# Tuning a minibinder against a c-type cytochrome

The target is a c-type cytochrome from Rhodobacterales, possibly a single domain of a larger protein.

Target sequence: MPETVDLSQGAALYAQNCATCHGAELEGQPDWRTPGADGILPAPPHDDTGHTWHHSDAVLYNYTALGGDEVMARMGVTFDSGMPGFADSLTPQEIWNILAYIRSTWPDRIQEIQAVRTEAEISARGDR

Starting minibinder, 63 residues: SPKFRIFMRMYRRVKMTDEARRLLAEEFPVGVPEARRRLGRELNREDREDVFRDTWIAVYGPI

Folding the sequences together gives this model.
Amino acid sequence: MPETVDLSQGAALYAQNCATCHGAELEGQPDWRTPGADGILPAPPHDDTGHTWHHSDAVLYNYTALGGDEVMARMGVTFDSGMPGFADSLTPQEIWNILAYIRSTWPDRIQEIQAVRTEAEISARGDR
Amino acid sequence: SPKFRIFMRMYRRVKMTDEARRLLAEEFPVGVPEARRRLGRELNREDREDVFRDTWIAVYGPI
Repeated sequence: MPETVDLSQGAALYAQNCATCHGAELEGQPDWRTPGADGILPAPPHDDTGHTWHHSDAVLYNYTALGGDEVMARMGVTFDSGMPGFADSLTPQEIWNILAYIRSTWPDRIQEIQAVRTEAEISARGDR
Repeated sequence: SPKFRIFMRMYRRVKMTDEARRLLAEEFPVGVPEARRRLGRELNREDREDVFRDTWIAVYGPI
């Protein structure tokens, strides 16, 4: 994640692009662990009750930029995701500002856990 | 459970590489102690089904 982010823009962009599915309070959709009739998983929470904080910064960025289908395919998993990609409508900095806003809503403990995941991934890539 | 059966209907259509299956197998054991701590008891079969579903979703589900 860039050292400089704009949390106010991030919050506005989240409201405009994400909140319809992920909730204005980051609460996700009802029963989000249960696929709908179409076999698509609903949007999960982006607060600490979901699984957003389980992922590195790079994974979160790629998911937002490319969408779920593309990222999952890169991981060796094929299924229909409900998460669209935003690279065609948002700049990289705007995507980072959204992610920074989401992270800023988490308890400090959760932010630290997610930062450790990011650092572990950077170390693994650097050692290869 | 009824929710797990619905998840399995979707999951049976999912195609995963051997690498993706291996990564999931590494993450599932992490979820079991957390679930045991949250529930305050040993896990029964339905609890383990829920952990599998939750682990898969956490690793591969949409964000």

The site spans several loops and helices of the target. It offers charged residues in Asp31 and Arg33, histidines at 51, 54 and 55, and largely nonpolar surfaces around Pro35, Leu41, Tyr63, Met72, Met75, Val77 and Phe79.

All structures and mutation effects here come from computer prediction, with nothing measured. Every mutation is in the binder, and each variant is compared with the baseline, the best design so far.

## Ile6 to Val, Phe7 to Ser, Pro62 to Gln, Ile63 to Leu

In helix 1, Ile6 rests on target Thr34 and Pro35, and Phe7 grazes Pro35. In the tail, Pro62 contacts target Leu41, Phe79 and His51, while Ile63 meets target Leu60 and Tyr63.

For these mutations, predicted binding is lower. No reliable pose emerges, so contacts cannot show which is responsible.

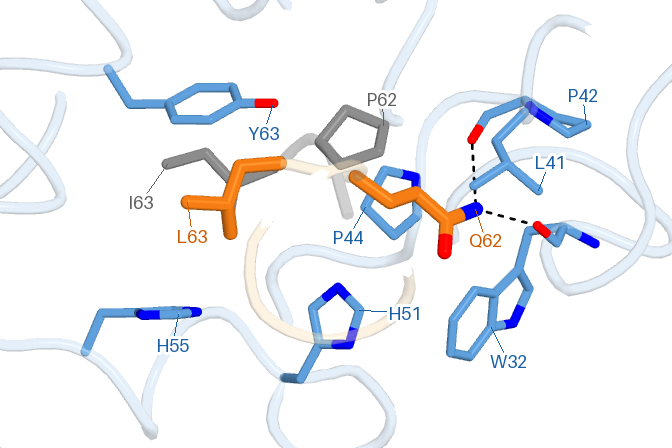
Pro62 to Gln and Ile63 to Leu near target Leu41, His51 and Tyr63, with old side chains gray, new ones orange and target residues blue. In every panel, a dashed line is a polar contact in that particular model; a bond that most other predictions lack is treated as absent in the text.

## Met10 to Gln, Met16 to Tyr, Arg53 to Trp, Ile57 to Arg

Met10 in helix 1 lies against target Pro35 and Leu41, and loop residue Met16 against target Val77. In helix 3, Arg53 brushes target Arg33, while Ile57 presses on Arg33 and Leu41.

Against the baseline, this variant is predicted to bind more weakly. Its placement is uncertain, perhaps because polar side chains replace two nonpolar contacts.

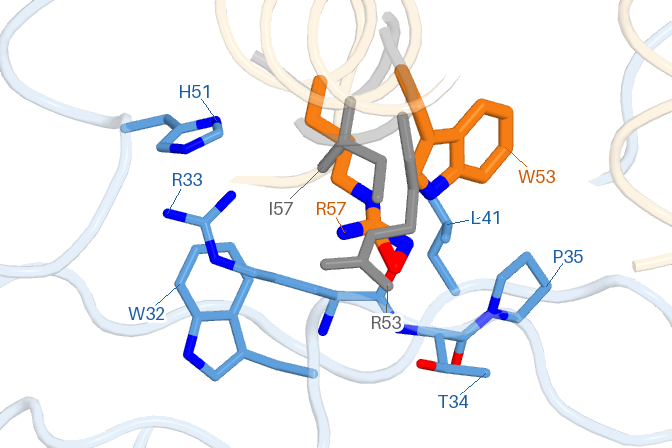
Ile57 to Arg and Arg53 to Trp near target Trp32, Arg33 and Leu41.

## Met16 to Trp, Thr17 to Leu, Ile57 to Glu, Tyr60 to Ile

Met16 touches target Val77, and Thr17 pairs backbones with target Gly76. Ile57 meets target Arg33 and Leu41, while Tyr60 in helix 3 covers target Met72, Met75 and Val77.

Together, these mutations weaken modelled binding. The pose is unresolved, though burying a charge at 57 or losing the ring at 60 could be costly.

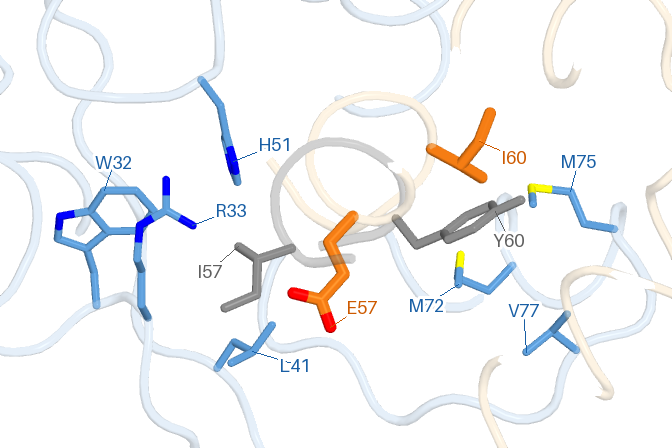
Tyr60 to Ile and Ile57 to Glu near target Arg33, Leu41, Met72 and Met75.

## Ile6 to Ala, Ala58 to Glu

Ile6 sits on target Thr34 and Pro35. Ala58, in helix 3, hydrogen-bonds through its backbone to target His55.

With both mutations installed, the design is expected to be a superior binder, and it becomes the baseline. Ala6 barely reaches the target, while Glu58 hydrogen-bonds to target His51 and His54. A carboxylate suits histidine partners and plausibly drives the gain, although the mutations are not separated here.

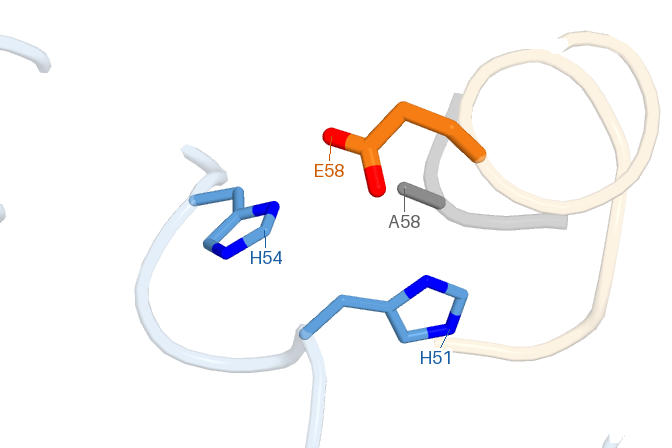
Ala58 to Glu beside target His51 and His54.

## Gly61 to Asn

Gly61, just past helix 3, skims target Leu41 and Tyr63.

For this mutation, predicted binding is about steady, and the baseline stays. Asn61 leans on target Leu41 and its backbone bonds to target His51. Binder Pro62 and Ile63 lose contacts, however, which may cancel the benefit.

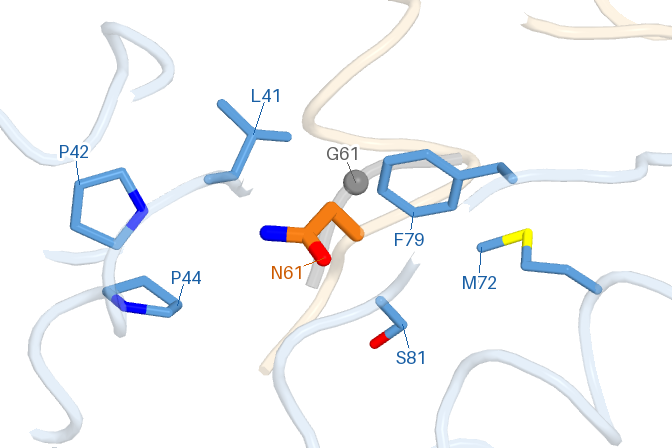
Gly61 to Asn near target Leu41, Pro44 and Phe79.

## Met10 to Arg, Ile57 to Met

Met10 nestles against target Pro35, Gly39 and Leu41, and Ile57 against target Arg33 and Leu41.

Compared with the baseline, this variant is predicted to bind far more weakly. It has no dependable pose. Arginine may suit the nonpolar patch poorly, or flexible methionine may fit less well than branched isoleucine.

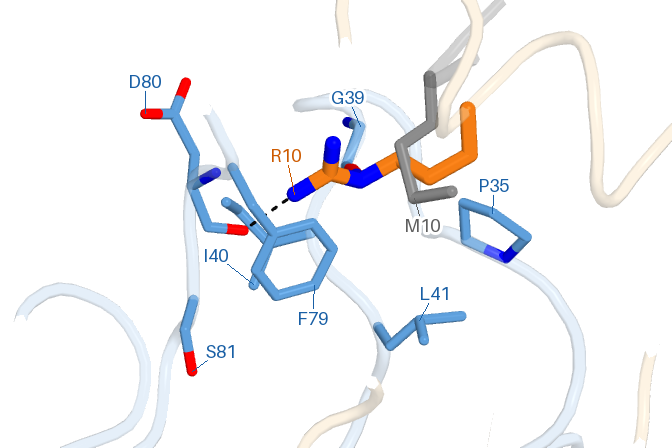
Met10 to Arg near target Pro35, Gly39, Leu41 and Phe79.

## Phe7 to Lys, Ile57 to Val

Phe7 only brushes target Pro35, whereas Ile57 sits against target Arg33 and Leu41.

This pair greatly weakens computed binding. The binder cannot be placed with confidence. Valine's missing carbon may loosen the packing, but the new lysine could equally be responsible.

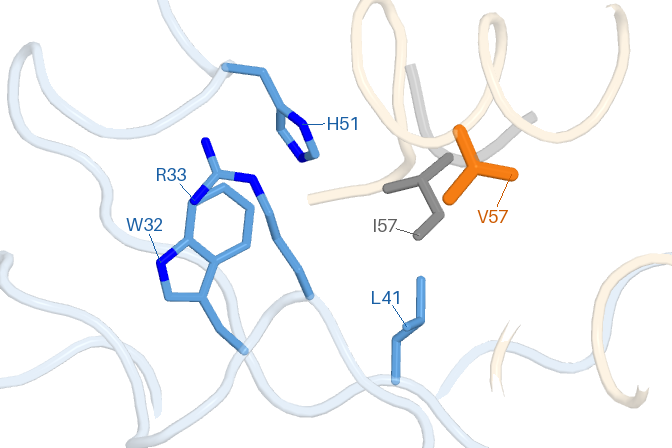
Ile57 to Val near target Trp32, Arg33, Leu41 and His51.

## Thr17 to Ser, Trp56 to Phe, Glu58 to Tyr, Tyr60 to Phe

Thr17 pairs with target Gly76, and Trp56 in helix 3 touches target Phe79. Glu58 bonds to target His51 and His54, and Tyr60 covers target Met72, Met75 and Val77.

With these installed, the design is predicted to be an inferior binder. Ser17, Phe56 and Phe60 keep their predecessors' partners. Tyr58 lies against target His54 and His55 without glutamate's hydrogen bonds, a likely source of the loss.

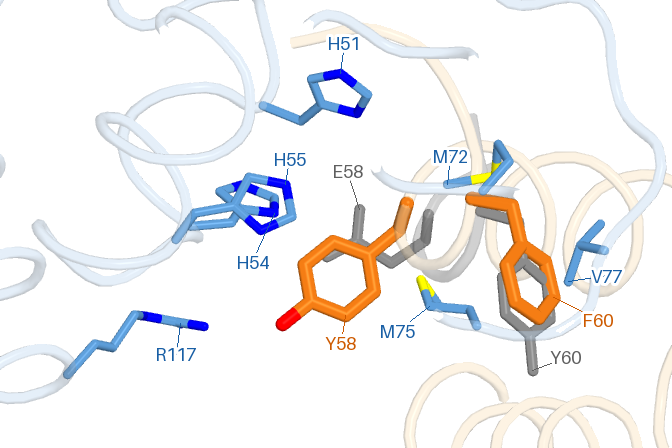
Tyr60 to Phe and Glu58 to Tyr near target His54, His55, Met72 and Met75.

## Glu58 to Leu

Glu58, the partner of target His51 and His54, now changes alone to a nonpolar residue of similar size.

For this mutation, predicted binding is lower. No trustworthy pose results, but the comparison suggests that these histidines need a polar partner more than bulk.

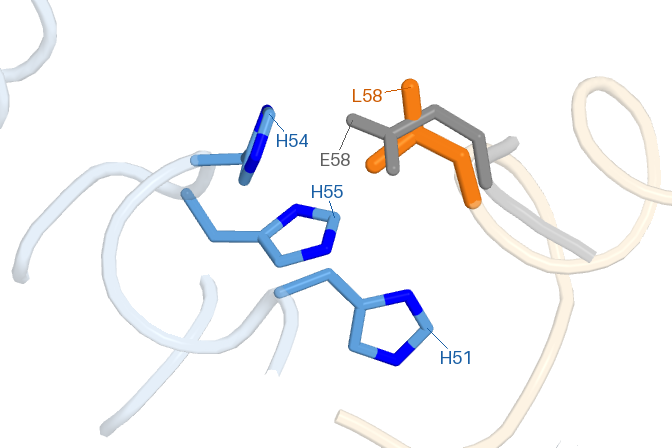
Glu58 to Leu beside target His51, His54 and His55.

## Ala20 to Pro, Trp56 to Phe

Ala20, early in helix 2, lightly touches target Met75, Gly76 and Val77. Trp56 rests on target Phe79.

Against the baseline, this variant binds more tightly in the prediction, and both mutations carry forward. Pro20 settles onto target Gly76 and Val77, while Phe56 keeps the aromatic contact. Proline may add packing and stiffen the start of its helix, though either mutation could contribute.

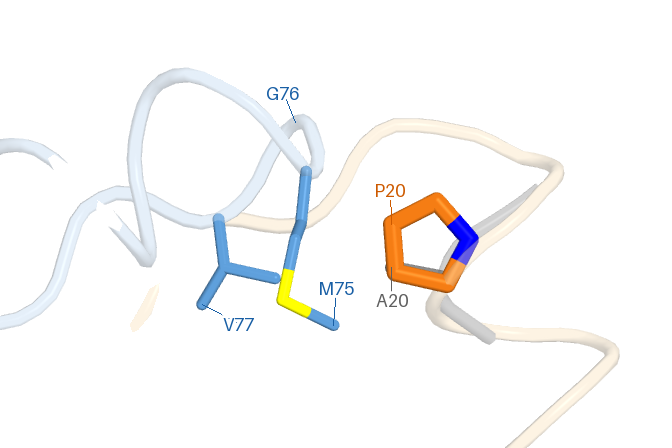
Ala20 to Pro beside target Met75, Gly76 and Val77.

## Val59 to Met

Val59, in helix 3, makes no consistent contact with the target.

This mutation strengthens predicted binding and joins the baseline. Met59 also lacks a stable target partner, and binder Met10 and Phe56 lose contact with target Phe79. The contacts do not explain the gain.

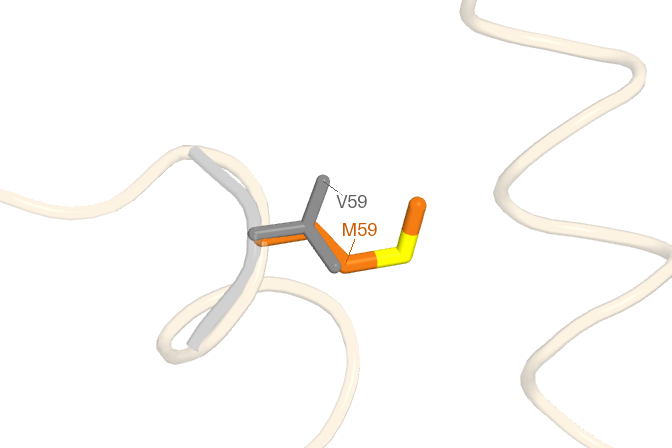
Val59 to Met, with no target residue near enough to draw.

## Pro29 to Lys, Pro33 to Ala, Asn44 to Thr, Gly61 to Asn

Pro29 and Pro33 in helix 2 and Asn44 in a loop have no lasting target contacts. Gly61 grazes target Leu41, Tyr63 and Phe79.

With all four installed, the design is predicted to be a superior binder and becomes the baseline. Only Asn61 engages the target, meeting Leu41 and Phe79 and bonding through its backbone to His51. It was neutral alone earlier, so the gain may depend on its new context or on removing prolines that strain a helix.

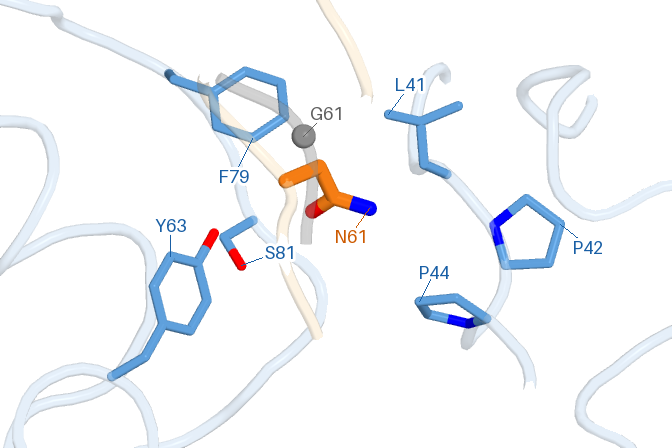
Gly61 to Asn near target Leu41, Tyr63 and Phe79.

## Arg9 to Ala, Asp18 to Pro

Neither Arg9 in helix 1 nor Asp18 in helix 2 holds a target contact.

For this pair, modelled binding is roughly steady, and neither is kept. The replacements do not engage the target either, which probably explains the indifference.

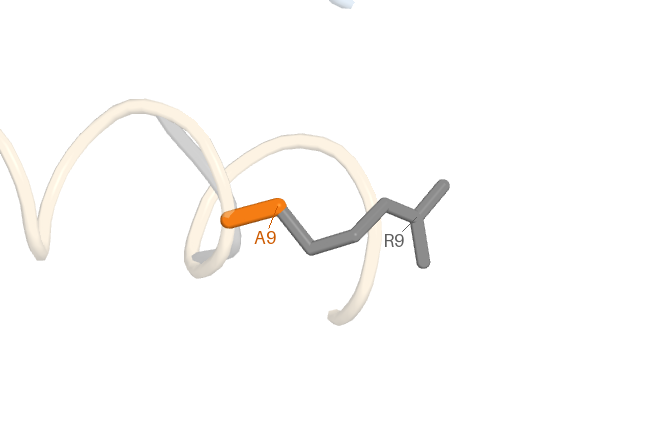
Arg9 to Ala, with no target residue close enough to show.

## Asp18 to Pro

Asp18, which has no regular target partner, now changes alone.

Variant and baseline are predicted to bind about equally, so aspartate stays. Pro18 gains no contact, and is probably tolerated because proline fits readily at the start of a helix.

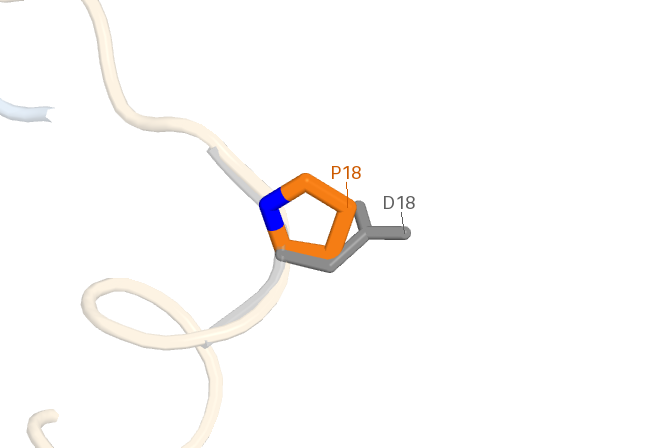
Asp18 to Pro, with no target residue within drawing range.

## Tyr60 to Phe

Tyr60 covers target Met72, Met75 and Val77, and its backbone bonds to target Tyr63.

Removing its hydroxyl leaves predicted binding essentially as is, and the baseline stands. Phe60 preserves all these contacts, suggesting that the ring does the side chain's work.

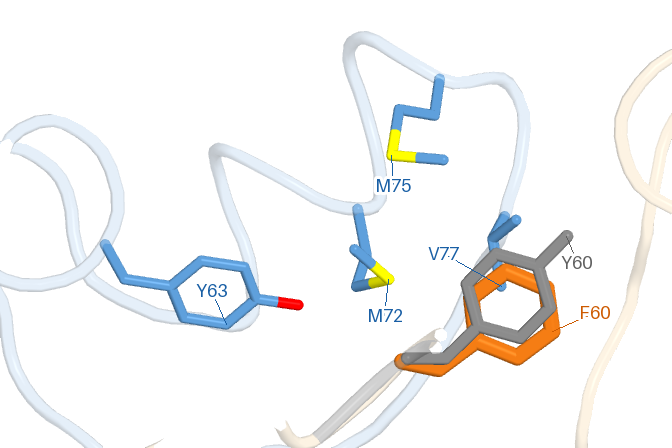
Tyr60 to Phe among target Tyr63, Met72, Met75 and Val77.

## Arg13 to Val, Asp54 to Lys, Glu58 to Leu, Tyr60 to Trp

Arg13 in helix 1 skims target Asp38 and Thr78, and Asp54 in helix 3 forms a salt bridge with target Arg33. Glu58 engages the target histidines, and Tyr60 the target methionines.

With these installed, the design is expected to be an inferior binder. Lys54 touches target Arg33 but now shares its charge, and Leu58 packs without side-chain hydrogen bonds. Trp60 loses the backbone bond to target Tyr63, while Val13 only brushes target Thr78. The lost polar pairings are plausible causes.

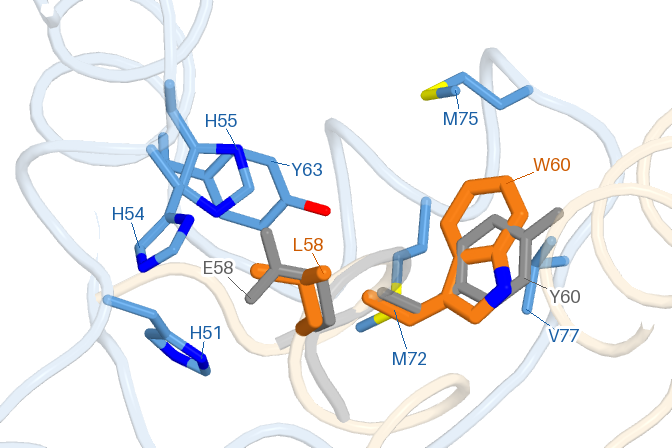
Tyr60 to Trp and Glu58 to Leu near target His51, His54, Tyr63 and Met72.

## Ile57 to Leu, Asn61 to Gly

Ile57 presses on target Arg33 and Leu41, and Asn61 contacts target Leu41, Phe79 and His51.

For this pair, predicted binding is lower, and the baseline holds. Leu57 keeps the same partners, but Gly61 makes only glancing contact, and binder Glu58 and Tyr60 lose hydrogen bonds. Either mutation might shift how the end of helix 3 sits.

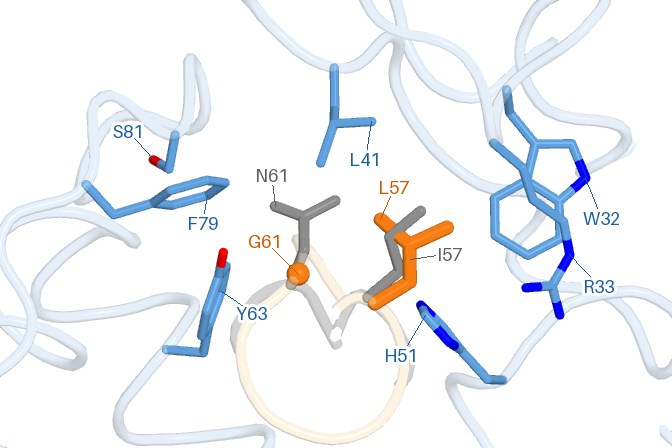
Asn61 to Gly and Ile57 to Leu near target Arg33, Leu41, His51 and Phe79.

## The resulting design and what the target favors

The best design overall: SPKFRAFMRMYRRVKMTDEPRRLLAEEFKVGVAEARRRLGRELTREDREDVFRDTFIEMYNPI

It carries Ile6 to Ala, Ala20 to Pro, Pro29 to Lys, Pro33 to Ala, Asn44 to Thr, Trp56 to Phe, Ala58 to Glu, Val59 to Met and Gly61 to Asn. Its predicted binding is far better than the starting design's, and its interface is confidently modelled.

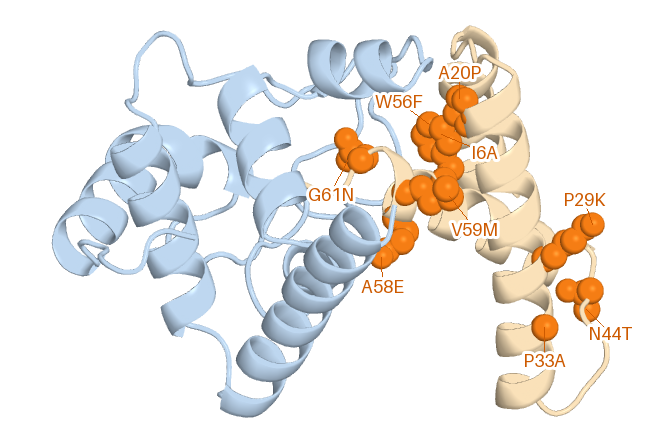
The whole final complex, with the target pale blue, the binder pale orange and side chains that differ from the start as orange spheres.

The predictions favor an interface built around binder helix 3 and its tail. Glutamate at 58 suits target His51 and His54, and aspartate at 54 pairs with target Arg33. Tyrosine or phenylalanine at 60 covers target Met72, Met75 and Val77. Binder Met10, Phe56, Ile57 and Asn61 share the nonpolar surface around target Leu41 and Phe79, while binder Pro62 and Ile63 meet target Tyr63. Alongside, binder residues 15 to 17 pair backbones with target Gly76 and Thr78, with binder Pro20 packed next to them.

The predictions disfavor leucine at 58 and, less certainly, tyrosine there, lysine at 54 and polar residues at 10. Every variant that replaces Ile57 fares worse, although none changes it alone. Positions without direct contact also deserve testing, as methionine at 59 shows.